# Nanobody substitutions against the sulfur carrier protein ThiS

The starting design was a nanobody that lay across ThiS with all three CDRs, CDR3 supplying most of the contacts.

Target: MNHALPPDPPRATVTLGGEPHPLLPGDTLAALLQRLGHAPEAVATAVNGAFVARALRDSHVLRDGDQVHCFKPIVGG

Starting nanobody: QVQLQESGGGLVQSGGSLRLSCAASRNLSDISYMGWYRQAPGNQRELVASINSLGRTNYVDSVKGRFTISRDIAENTVYLQMNSLNPEDTAVYYCKGLVWEGDQEVFYWGKGTQVTVSS

Numbering is sequential along each chain, with no antibody scheme applied. All structures and effects here are model predictions, untested by experiment.

CDR1 and CDR2 sat against the target's Arg35 and Leu36, at the end of a helix, and the following Gly37. CDR3 made backbone hydrogen bonds to target Gly17, Cys70 and Lys72, while the nanobody's framework Trp109 hydrogen-bonded to target Glu19. Each mutant was compared with the baseline, meaning the best design so far.

## The CDR3 contacts and their CDR1 and CDR2 partners

L54S+F107T was predicted to weaken binding. Leu54 in CDR2 had rested on target Gly37, and Phe107 in CDR3 had covered target Leu16, Gly17 and Glu19. The mutant could not be placed reliably. Both substitutions removed hydrophobic surface, so either could have been responsible.

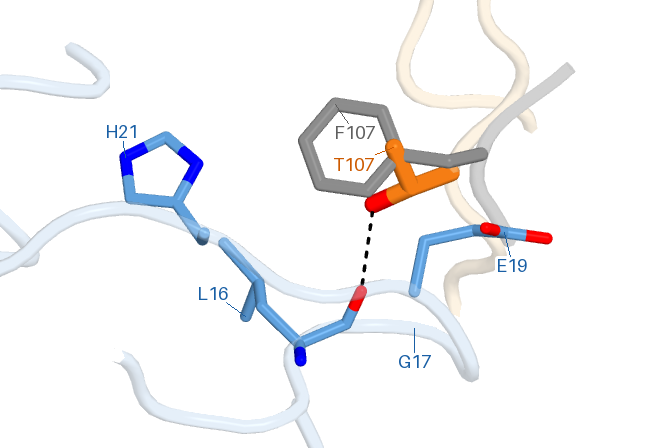
F107T near target Leu16, Gly17, Glu19 and His21, with the old side chain gray, the new one orange and target residues blue. Only one of the repeated predictions is pictured each time, with dashes for its possible hydrogen bonds; only those that persist from model to model count as bonds in the text.

With S32I+D103E, the modelled interface deteriorated. Ser32 in CDR1 had only grazed target Leu36 and His38, and Asp103 in CDR3 had bonded backbone to backbone with target Lys72. Glutamate kept the charge and isoleucine added bulk, but no dependable pose emerged to show what had gone amiss.

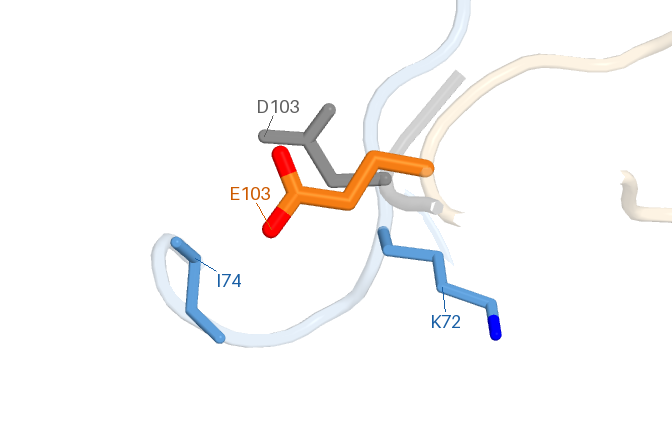
D103E beside target Lys72 and Ile74.

W100Y was predicted to diminish binding. Trp100 in CDR3 had spanned target Val43, Cys70, Phe71 and Lys72, and with tyrosine the binding mode became uncertain. The smaller, more polar ring probably could not cover this largely nonpolar patch.

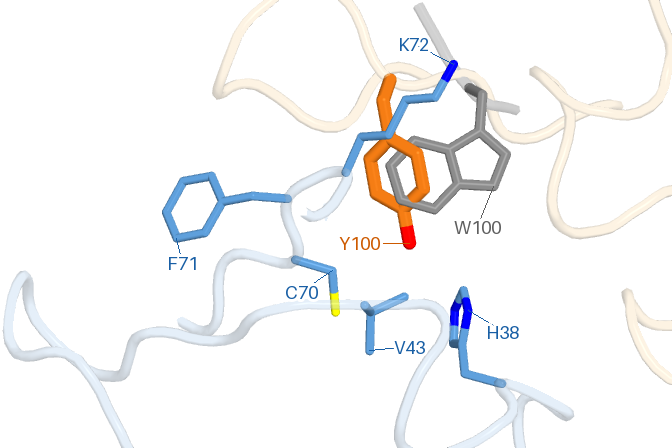
W100Y among target His38, Val43, Cys70, Phe71 and Lys72.

The Y33W+N52R mutant was predicted to bind more weakly. Tyr33 in CDR1 had leaned on target His21 and Leu36, while Asn52 in CDR2 had hydrogen-bonded to the backbone of target Arg35. No convincing placement was found. Two larger side chains may have crowded the helix end.

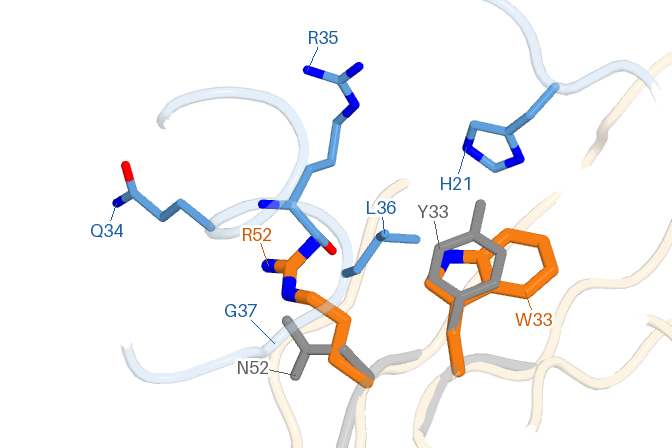
Y33W+N52R laid onto the earlier pose, near target His21, Arg35, Leu36 and Gly37.

Y33R+G102A was predicted to be damaging and also left the pose unresolved. It replaced the ring against target His21 and Leu36 with a flexible cation, and added a methyl group where CDR3 brushed target Lys72. Lost aromatic packing was a plausible cause, though the substitutions were not separated.

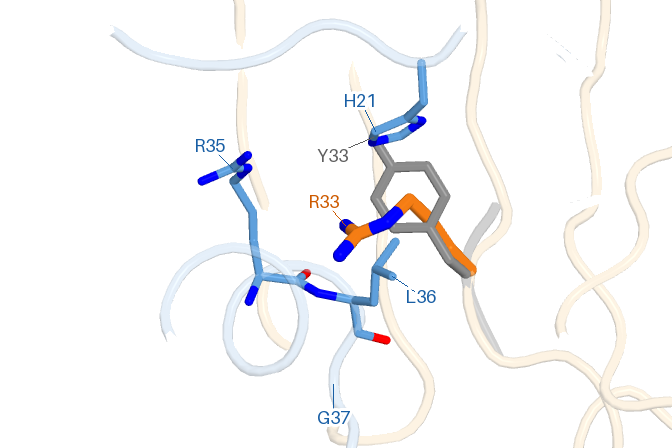
Y33R laid onto the earlier pose, near target His21, Arg35, Leu36 and Gly37.

## The edges of the interface

L28D was predicted to boost binding greatly and became the baseline. Neither leucine nor aspartate at this CDR1 position touched the target consistently. Elsewhere, the nanobody's Ser53 gained hydrogen bonds to the backbone of target Leu36, and its Glu105 now packed against target His38. The effect seemed indirect, perhaps arising from a change in how CDR1 settled.

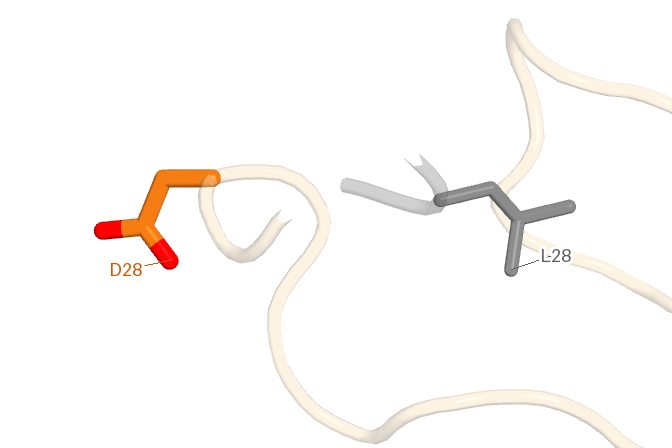
L28D with the old binder laid onto the new pose, and no target residue close enough to draw.

T57A+Q104F was predicted to strengthen binding, and both substitutions were carried forward. Position 57 in CDR2 had no lasting target contact before or after. In CDR3, Phe104 lay against target Phe71, as Gln104 had. An aromatic partner may have suited that ring better than an amide did, but T57A could also have contributed.

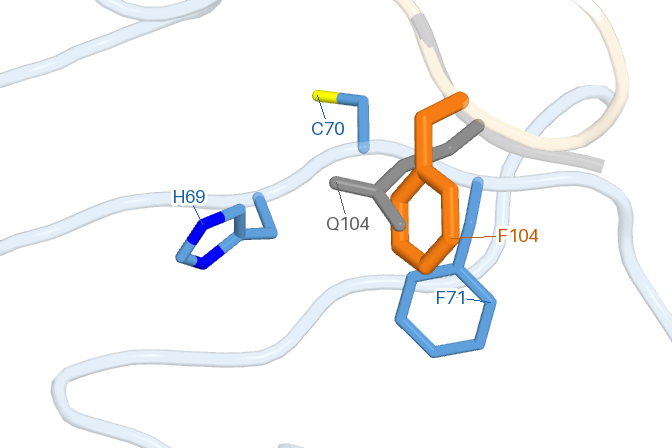
Q104F beside target His69, Cys70 and Phe71.

V106R left predicted binding essentially unchanged and was not kept. Valine and arginine at this CDR3 position both merely skimmed target Gly17, so the added charge had no evident partner.

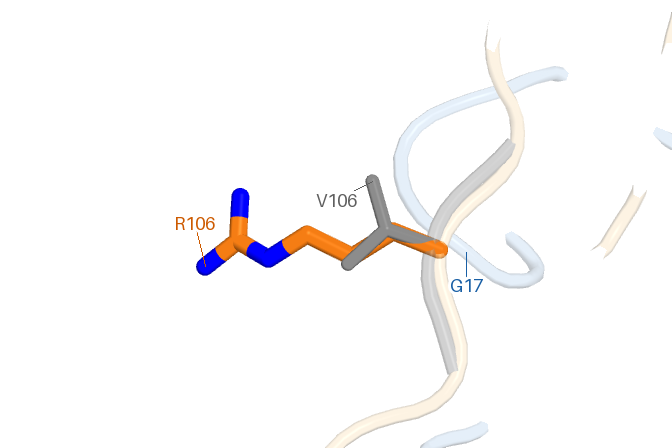
V106R near target Gly17.

With M34A+V106R, the modelled interface improved, and the pair entered the baseline. Arg106 again only skimmed target Gly17, and the nanobody's residue 34, in CDR1, made no steady target contact as methionine or alanine. Since V106R alone had been neutral, the gain pointed to M34A, by itself or in combination. The contacts did not explain it.

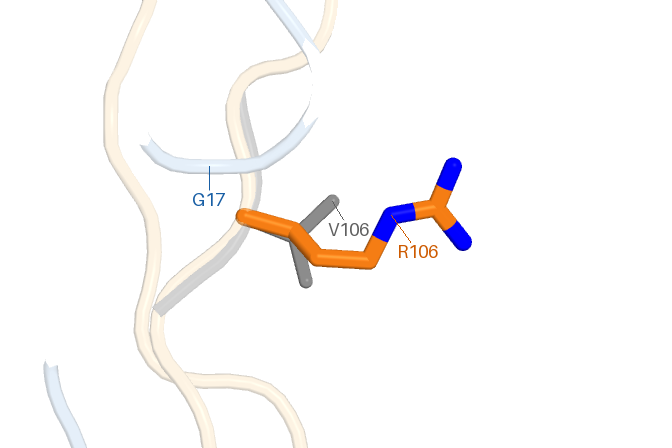
V106R, here from the double mutant, near target Gly17.

G102S was predicted to be tolerated, with no real gain, so glycine stayed. Both residues made only glancing contact with target Lys72, suggesting room for a small polar group here in CDR3.

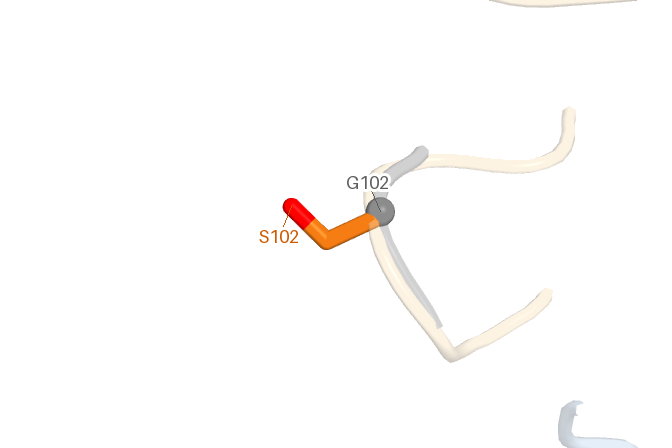
G102S, with no target residue close enough to draw.

## The centre of CDR3

L98F+W100F was predicted to weaken binding severely. The nanobody's Leu98 had packed against target Leu36, whereas Phe98 met target Leu16 and Cys70 instead. Phe100 kept target Phe71 and Lys72 but lost Val43 and Cys70, consistent with a need for tryptophan's larger ring. The nanobody's Lys96 also lost a hydrogen bond it had by then formed to the backbone of target Pro20, and Glu105 stopped packing on target His38.

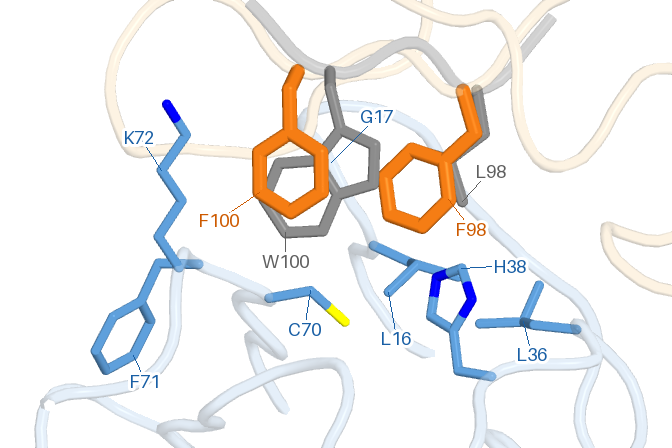
L98F+W100F among target Leu16, Leu36, His38, Cys70, Phe71 and Lys72.

The G102T+E105T mutant was predicted to bind more weakly. Thr102, like glycine, scarcely reached target Lys72. Thr105 retained the backbone bond to target Cys70 but lost glutamate's hydrogen bond to target His38 and its packing on both residues. The nanobody's Leu98 also came off target Leu36. Threonine was probably too short at 105, though G102T was not tested alone.

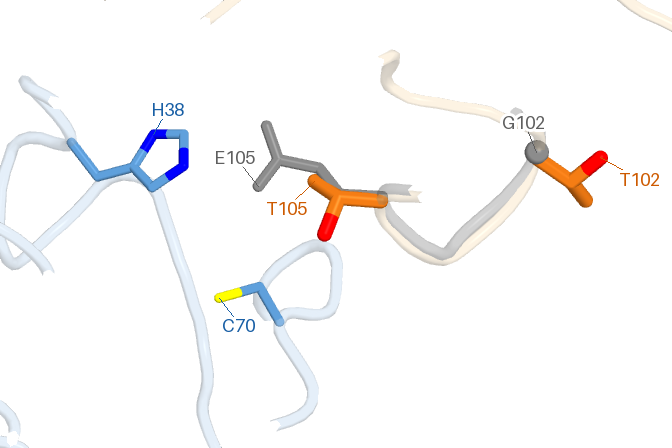
G102T+E105T with target His38 and Cys70.

With L98S+G102Q, the modelled interface deteriorated sharply. Neither new residue held a target contact, so the packing of Leu98 on target Leu36 was gone. The nanobody's Asn52 lost its bond to target Arg35, and Ser53 and Lys96 stopped packing on target Gly37 and Glu19, respectively. A small polar serine may have left a gap that loosened neighbouring contacts, with glutamine's share unknown.

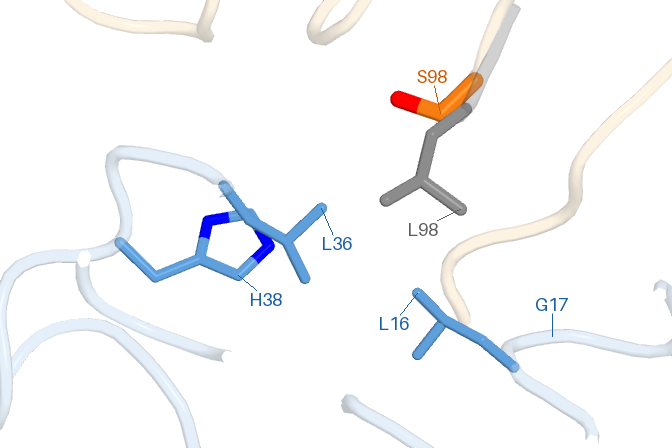
L98S near target Leu16, Gly17, Leu36 and His38.

## CDR2 and CDR3 around the target's loops

S53T+D103Y made little difference to predicted binding and was not adopted. In CDR2, Thr53 kept serine's bonds to the backbone of target Leu36 but lost the one to Gly37. In CDR3, Tyr103 preserved the backbone bond to target Lys72 and added packing against it. A loss and a gain may have cancelled, or both may have been minor.

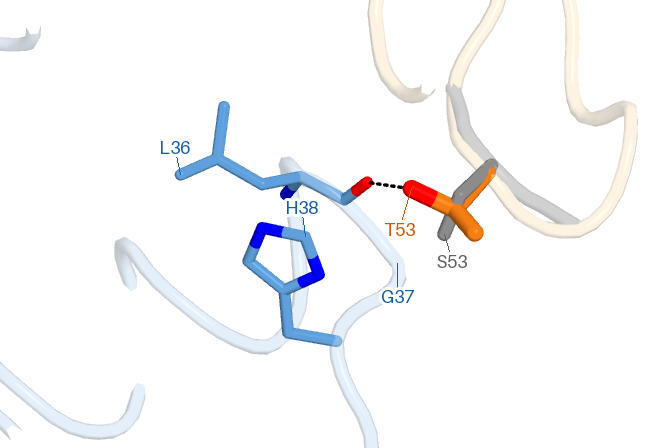
S53T beside target Leu36, Gly37 and His38.

F107W was predicted to be highly damaging. Tryptophan kept all of phenylalanine's contacts with target Leu16, Gly17 and Glu19, and even added a hydrogen bond to the Leu16 backbone. However, the nanobody's Ser53, Lys96 and Trp109 lost their hydrogen bonds to target Gly37, Pro20 and Glu19, respectively. The larger ring apparently fitted locally at the expense of the wider interface.

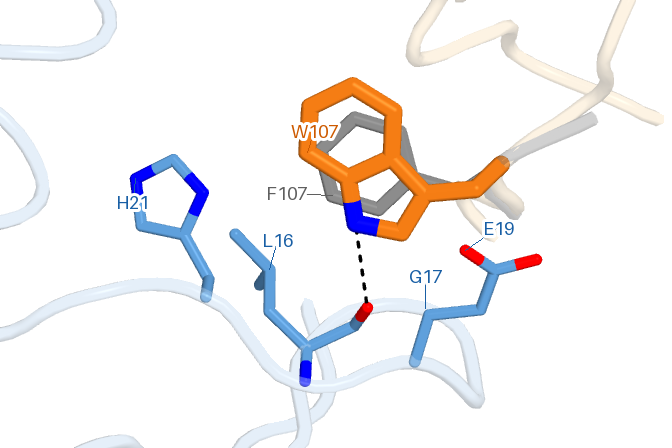
F107W against target Leu16, Gly17, Glu19 and His21.

L54F+L98H was predicted to diminish binding drastically. The two leucines had rested on target Gly37 and Leu36, respectively, and the mutant had no trustworthy pose. Histidine's polar ring likely suited Leu36 poorly, although the bulkier Phe54 could have shared the blame.

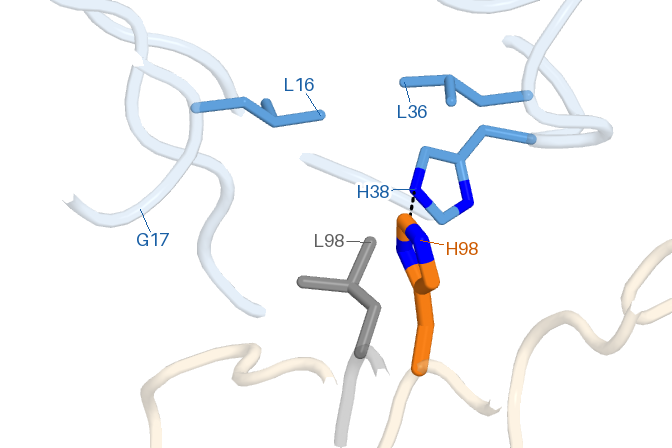
L98H near target Leu16, Gly17, Leu36 and His38.

## The resulting complex

The best design carried L28D+M34A+T57A+Q104F+V106R. It had a confidently modelled interface and was predicted to bind far more tightly than the start.

Final nanobody: QVQLQESGGGLVQSGGSLRLSCAASRNDSDISYAGWYRQAPGNQRELVASINSLGRANYVDSVKGRFTISRDIAENTVYLQMNSLNPEDTAVYYCKGLVWEGDFERFYWGKGTQVTVSS

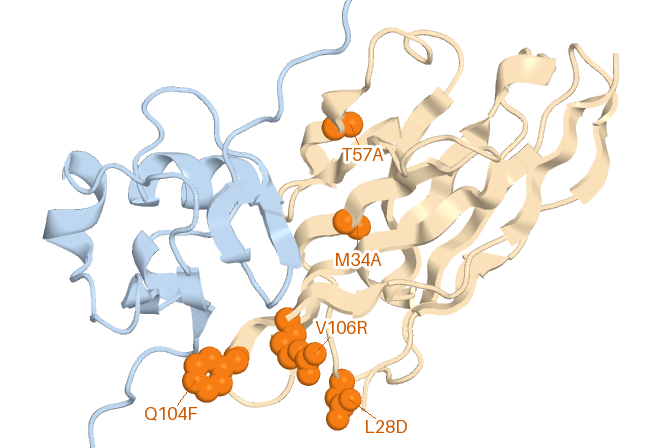
The final complex, with the target pale blue, the binder pale orange and side chains that differ from the start as orange spheres.

## What ThiS wants from a binder

The predictions favored closely sized hydrophobic side chains in CDR3: Trp100 over the target's Val43, Cys70, Phe71 and Lys72, Phe107 over its Leu16, Gly17 and Glu19, and probably Leu98 against its Leu36. Phe104 appeared to suit target Phe71. Tyr33 and Leu54 also seemed worth keeping, although, like Leu98, they were only changed in pairs.

The favored polar contacts were Glu105 reaching target His38, the compact Asn52 and Ser53 bonding to the target backbone from Arg35 to Gly37, and Lys96 and Trp109 engaging target Pro20 and Glu19. CDR3 also kept its backbone bonds to target Gly17, Cys70 and Lys72.

The models argued against a smaller ring at nanobody position 100, a larger one at 107, aromatic or polar replacements at 98, and a shortened side chain at 105. Positions 102, 103 and 106 allowed some variation. Asp28, and probably Ala34, were favored without steady target contact, so CDR residues just outside the interface also deserve attention.